Side-chain swaps in a minibinder for an HxlR family regulator

The target is an HxlR family transcriptional regulator from an unclassified Bradyrhizobium, or possibly one domain of it: MMRVTDFIRILVALRDGGEVVWQSNWDAPDGGVCSASHRSGLQRAVRFEDITRCVVAGLIVPSHGFEDGIRFRHEYRLTAAGINAAKHLRVTLARALATKSRITNS

The starting minibinder has 75 residues: PLSREELEDELLDEFEEQADRFGVDEFVQRLVAAGGEAEERLERFLRSLPRERQRVVVFFYEAMAALAEAEAAAQ

Backbone model:
């Protein structure tokens, strides 16, 4: 099931200089965990399906990673198309925040 | 105080919850796929909604349209 909000989290985190990773978790039995992290320290779980969809859409590509037995870590970077999408999404978020703040304060 | 990133993350959670409640995702997906006349139909539909719901629909329409354009450009 696609969640547009997780696409936004992925692309905006990367645009802001954060990271998006798919990595093993010693607490999780299989499949690992996927997360989007910002330079501010904010980190959100995202779904592997959403990372995969961004890759298939040509918005991100694998950039760095390792696998060693059951341990792995895969990082991603924005493509040119992904950078453009993130710019538009940033404007959309900023507009939505400005509208919410004005309504809440009135 | 919350950072911009934290405020944006809270907004995304809020919009996701409202979108699930209203079924907005399916409606907006059809509008984006329809193309040109979609904006006129969107505007007429929006006028029938409370302002808070209008914000959610507009947000998802703009986000999905941007993603669709970027995906098409990458192909």

The binder meets the target mainly through its first and fourth helices. The site includes the target's N-terminal region, with Val4, Phe7, Ile8 and Arg9, a strand bearing Leu42 and Arg44, and a helix running through Leu89, Leu93, Ala96 and Lys100. All structures and effects here come from prediction, not measurement, so real binding may differ.

Each design makes one or two swaps in the parent sequence, the best binder so far, and is compared with it.

What does p.Gln29Asn do in the binder's second helix, where Gln29 only grazes target Met2? Result: predicted affinity is essentially unchanged, and the parent sequence stays. The shorter Asn makes no lasting contact, suggesting that this edge position contributes little.

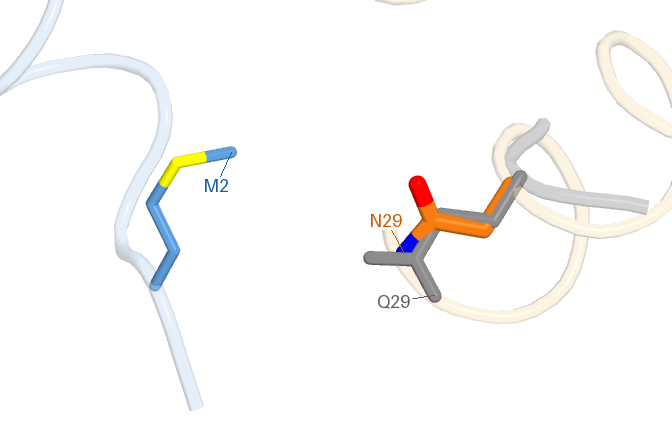
p.Gln29Asn beside target Met2, with the old side chain gray, the new one orange and target residues blue. These views use one predicted model apiece and draw its polar contacts as dashes; some don't hold up in repeat predictions, and the text doesn't count them.

How does p.Leu12Phe fare in the first helix, where Leu12 nestles against target Thr5, Ile8, Arg9 and Leu93? Result: predicted affinity falls sharply, and the swap is dropped. No reliable binding arrangement emerges. A rigid ring may be too bulky for a space that leucine already fills.

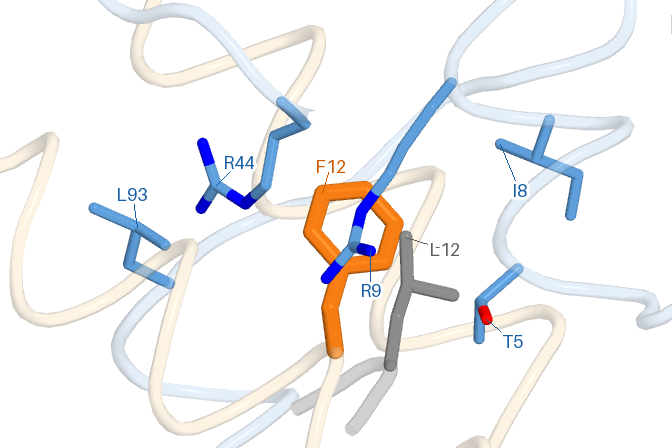
p.Leu12Phe with target Thr5, Ile8, Arg9 and Leu93.

What about p.Leu11Arg with p.Ala63Phe? Leu11 rests on target Ala96 and Leu97, while Ala63, in the fourth helix, brushes target Val4, Ile8 and Leu89. Result: a large predicted loss, with no dependable model of the complex. Charge on a nonpolar patch or bulk in a narrow gap could be responsible, but the pair cannot be separated. Neither is kept.

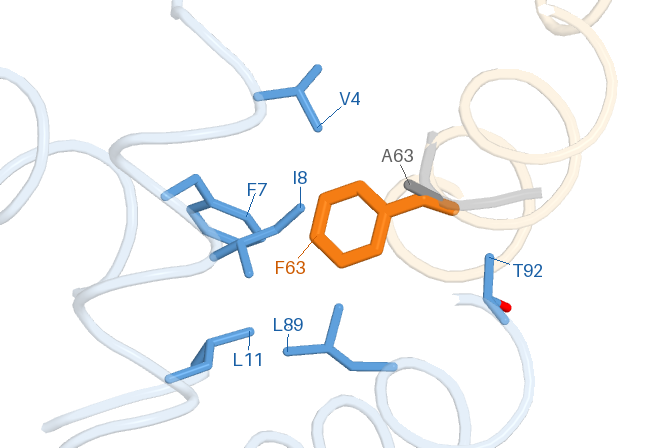
p.Ala63Phe among target Val4, Phe7, Ile8 and Leu89.

What happens with p.Arg51Glu, given that Arg51 in the fourth helix sits near the target's equally positive Arg102? Result: the reversal is computed to be neutral and is not carried forward. Glu51 finds no stable partner. Charges at this rim are probably screened by water.

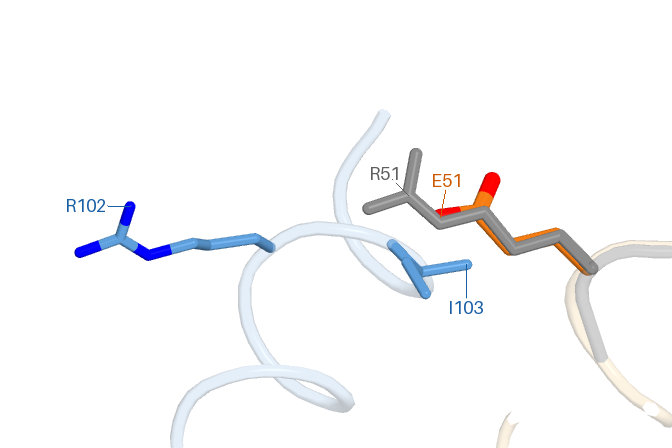
p.Arg51Glu near target Arg102 and Ile103.

How do p.Leu11Phe and p.Leu67Met work together? Leu11 covers target Ala96 and Leu97, and Leu67, in the fourth helix, touches target Phe7 and Leu89. Result: the pair is computed to be strongly unfavorable and is discarded. Phe11 adds contacts with target Leu93 and Lys100, and Met67 with Val4. However, binder Leu7, Phe15 and Phe60 lose touch with target Leu97, Ala96 and Thr5, respectively. The new side chains may disturb their neighbors' fit, though neither can be singled out.

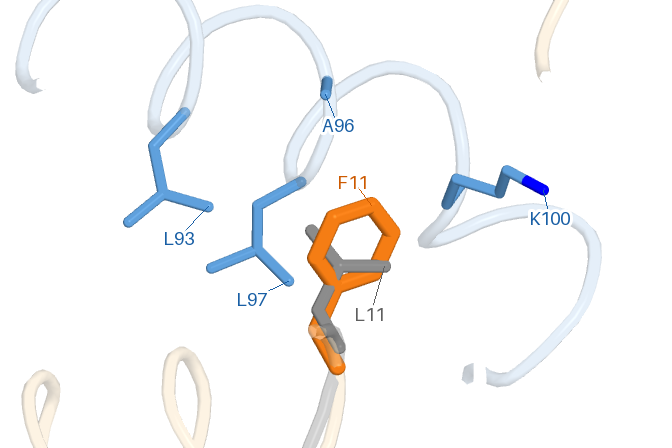
p.Leu11Phe with target Leu93, Ala96, Leu97 and Lys100.

What follows from p.Asp9Gln in the first helix? Asp9 forms salt bridges with target Arg9 and Arg44, makes a backbone hydrogen bond to that Arg9, and lies against Leu42. Result: predicted affinity drops steeply, so Asp9 stays. The binder's placement becomes uncertain, plausibly because a neutral amide cannot replace an acid paired with two arginines.

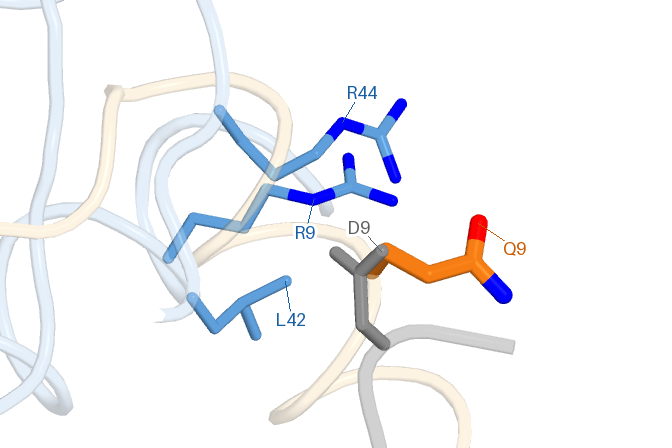
p.Asp9Gln overlaid on the parent's pose, with target Arg9, Leu42 and Arg44.

What is the effect of p.Ala63Glu, where alanine lightly touches target Val4, Ile8 and Leu89? Result: another large predicted loss, and the parent sequence stands. The complex has no convincing pose. Both designs that enlarge position 63 fare poorly, which suggests limited room, and burying an acid would add a further cost.

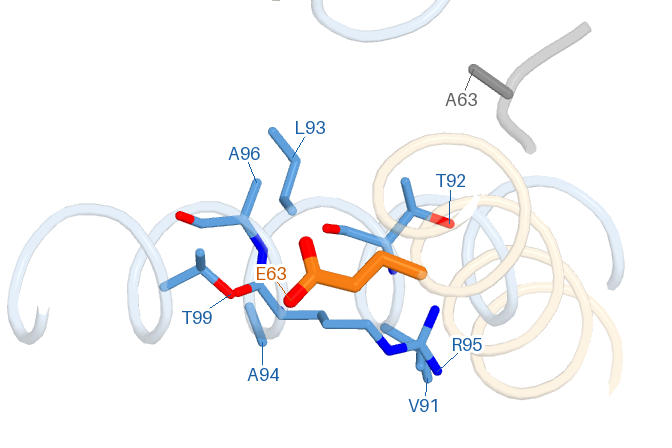
p.Ala63Glu overlaid on the parent's pose, with target Thr92, Leu93, Arg95 and Ala96.

How does the target respond to p.Leu67Lys, replacing the leucine against its Phe7 and Leu89? Result: the swap is computed to be highly unfavorable and is set aside. No clear binding mode remains. Lysine's charge would probably have to shed water on a nonpolar surface without gaining a partner.

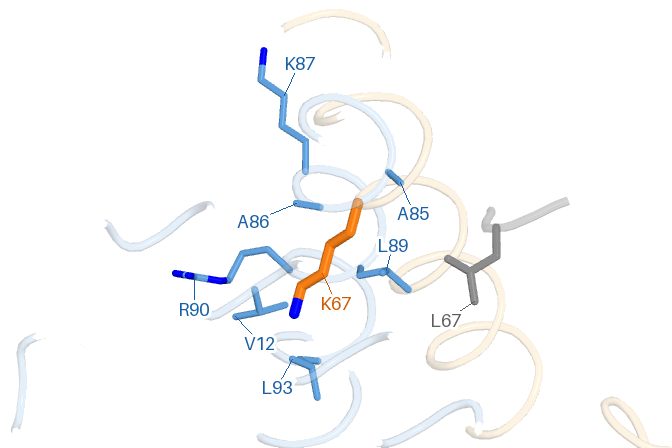
p.Leu67Lys overlaid on the parent's pose, with target Ala85, Leu89 and Arg90.

What does p.Ala70Glu do further along the fourth helix, where Ala70 meets target Ala85? Result: predicted affinity falls a long way, and alanine is retained. The model cannot place this binder reliably. Two facing alanines allow a close approach, which a long, charged side chain may prevent.

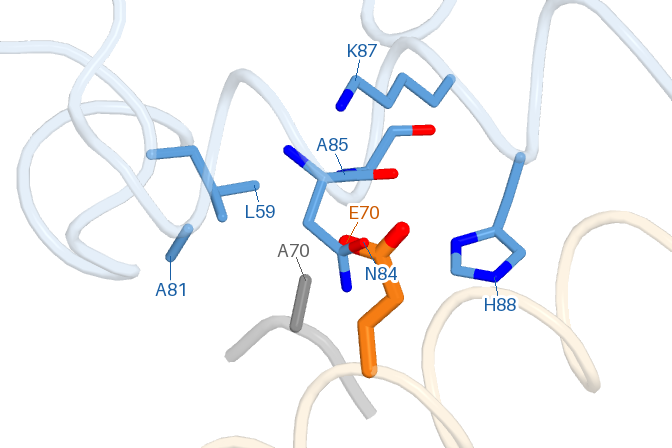
p.Ala70Glu overlaid on the parent's pose, with target Leu59, Ala85 and His88.

What comes of p.Arg55Val in the fourth helix? Arg55 hydrogen-bonds to the backbone of target Ala96 and lies along Thr99, Lys100 and Ile103. Result: predicted affinity rises, and this design becomes the parent sequence. Val55 touches target Thr99, and binder Glu14 now packs against target Lys100. Removing a long positive side chain from beside that lysine may be worth more than the lost hydrogen bond.

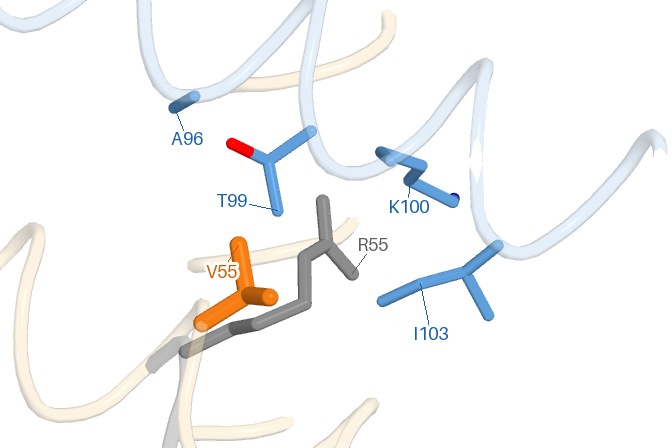
p.Arg55Val with target Ala96, Thr99, Lys100 and Ile103.

And p.Met64Arg, at a fourth-helix position that leans on target Val4? Result: a predicted gain, so Arg64 joins Val55 in the parent sequence. The arginine keeps the Val4 contact and reaches target Met2, which binder Leu67 now touches too. Its long stalk probably helps hold the target's N-terminus while its charged tip stays exposed.

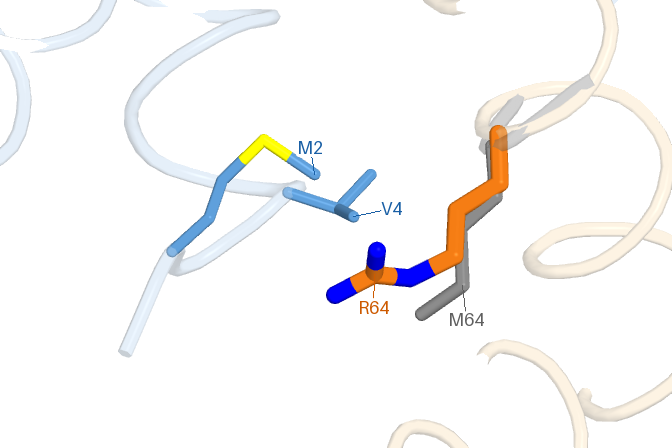
p.Met64Arg beside target Met2 and Val4.

What if p.Asp13Glu and p.Phe59Leu come together? Asp13, in the first helix, pairs with target Arg9 and Arg44, while Phe59, in the fourth, sits on target Ile8, Thr92 and Leu93. Result: the combination is computed to be favorable, and both swaps enter the parent sequence. Glu13 keeps the Arg9 salt bridge, and Leu59 keeps Ile8 and Thr92. Binder Glu62 gains a hydrogen bond to target His88 and contact with Thr92, and binder Ala63 meets target Phe7. Some contacts go, including binder Glu16's salt bridge to target Arg9. The smaller leucine may let the fourth helix settle differently, but neither swap is tested alone.

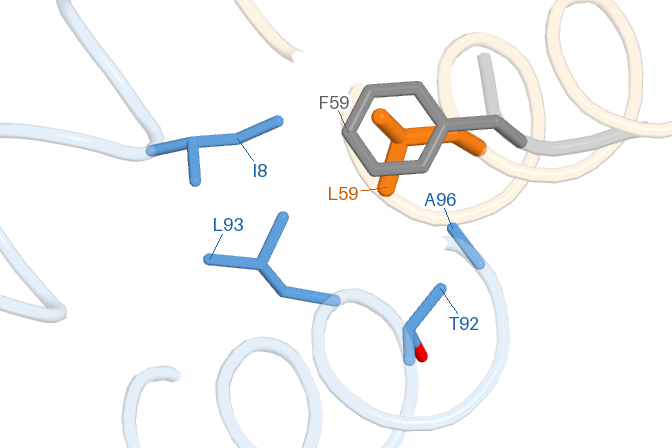
p.Phe59Leu with target Ile8, Thr92, Leu93 and Ala96.

How does p.Glu16Phe play out in the first helix, where Glu16 touches and hydrogen-bonds to target Thr5? Result: a heavy predicted loss leaves Glu16 in place. No trustworthy pose is found. Phenylalanine cannot supply that hydrogen bond and may crowd a polar spot.

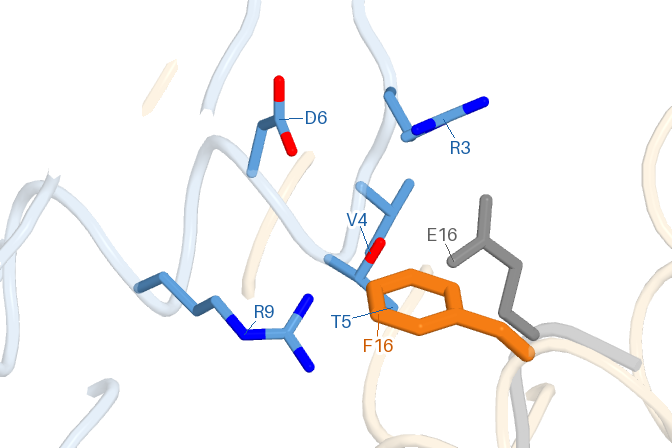
p.Glu16Phe overlaid on the parent's pose, with target Arg3, Thr5 and Arg9.

What about p.Glu8Lys with p.Asp9Ala? Binder Glu8 pairs with target Arg90 and touches Leu93, though it is also near the negative Asp16. Binder Asp9 bridges target Arg9 and Arg44. Result: predicted affinity plunges, and both swaps are rejected. The complex is left poorly defined. Losing Asp9's charge could suffice, given p.Asp9Gln, so the effect of Lys8 is unknown.

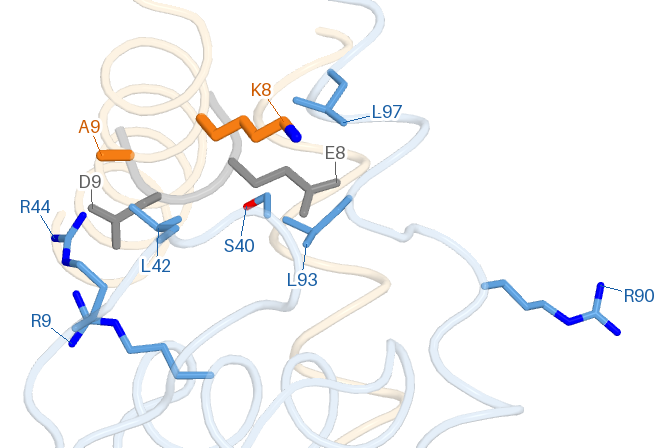
p.Glu8Lys and p.Asp9Ala with target Arg9, Arg44, Arg90 and Leu93.

What does p.Leu67Phe change, now that Leu67 lies against target Met2 and Phe7? Result: predicted affinity holds about level, and the parent sequence keeps leucine. The ring adds contacts with target Arg53, Ala57 and Leu59, but binder Glu71 loses its salt bridge to Arg53. These changes may roughly cancel.

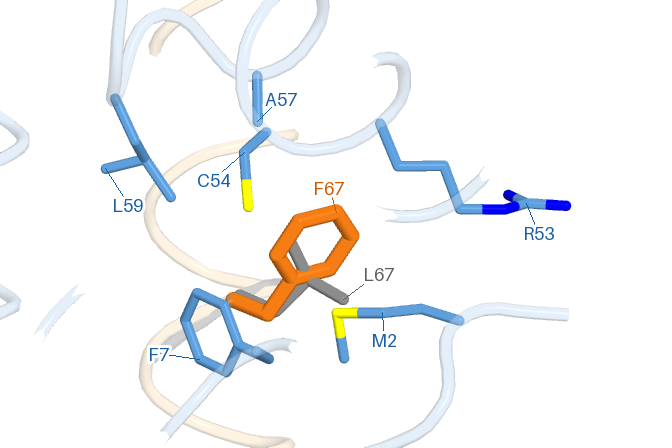
p.Leu67Phe with target Met2, Phe7, Arg53, Ala57 and Leu59.

How does p.Leu59Ser fare, where binder Leu59 covers target Ile8 and Thr92? Result: it is computed to be very unfavorable and is not adopted. The binder has no well-defined position. Phenylalanine and leucine are both accommodated here, so serine is probably too small and polar to cover the patch.

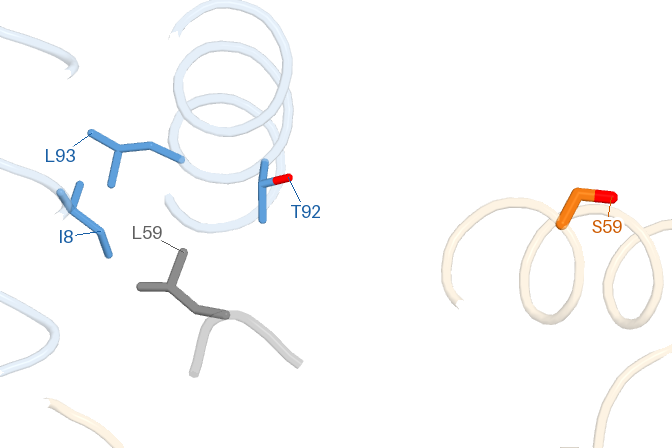
p.Leu59Ser overlaid on the parent's pose, with target Ile8, Thr92 and Leu93.

The best design overall carries p.Asp13Glu, p.Arg55Val, p.Phe59Leu and p.Met64Arg. It has a confidently modelled interface and a large predicted gain over the start: PLSREELEDELLEEFEEQADRFGVDEFVQRLVAAGGEAEERLERFLRSLPRERQVVVVLFYEARAALAEAEAAAQ

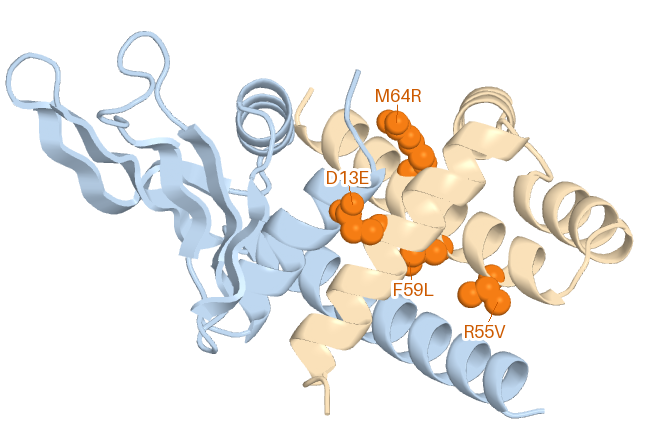
The final complex, with the target pale blue, the binder pale orange and side chains that differ from the start as orange spheres.

For this target, the predictions favor a close-fitting nonpolar core bordered by acids. In the binder's first helix, Leu11 and Leu12 cover the target's Ile8, Leu93, Ala96 and Leu97. Binder Asp9 pairs with target Arg9 and Arg44, and Glu16 hydrogen-bonds to target Thr5. Binder Glu8, Glu13 and Glu14 add salt bridges, though their individual worth is untested.

In the fourth helix, the predictions favor compact valine at 55, a substantial nonpolar side chain at 59, alanine at 63 and 70, arginine at 64 reaching the target's N-terminus, and leucine or phenylalanine at 67. They argue against neutralizing Asp9, placing phenylalanine at 12 or 16, using serine at 59, or introducing glutamate at 63 or 70 or lysine at 67. Extra contacts alone do not ensure a predicted gain, especially when neighboring residues lose theirs.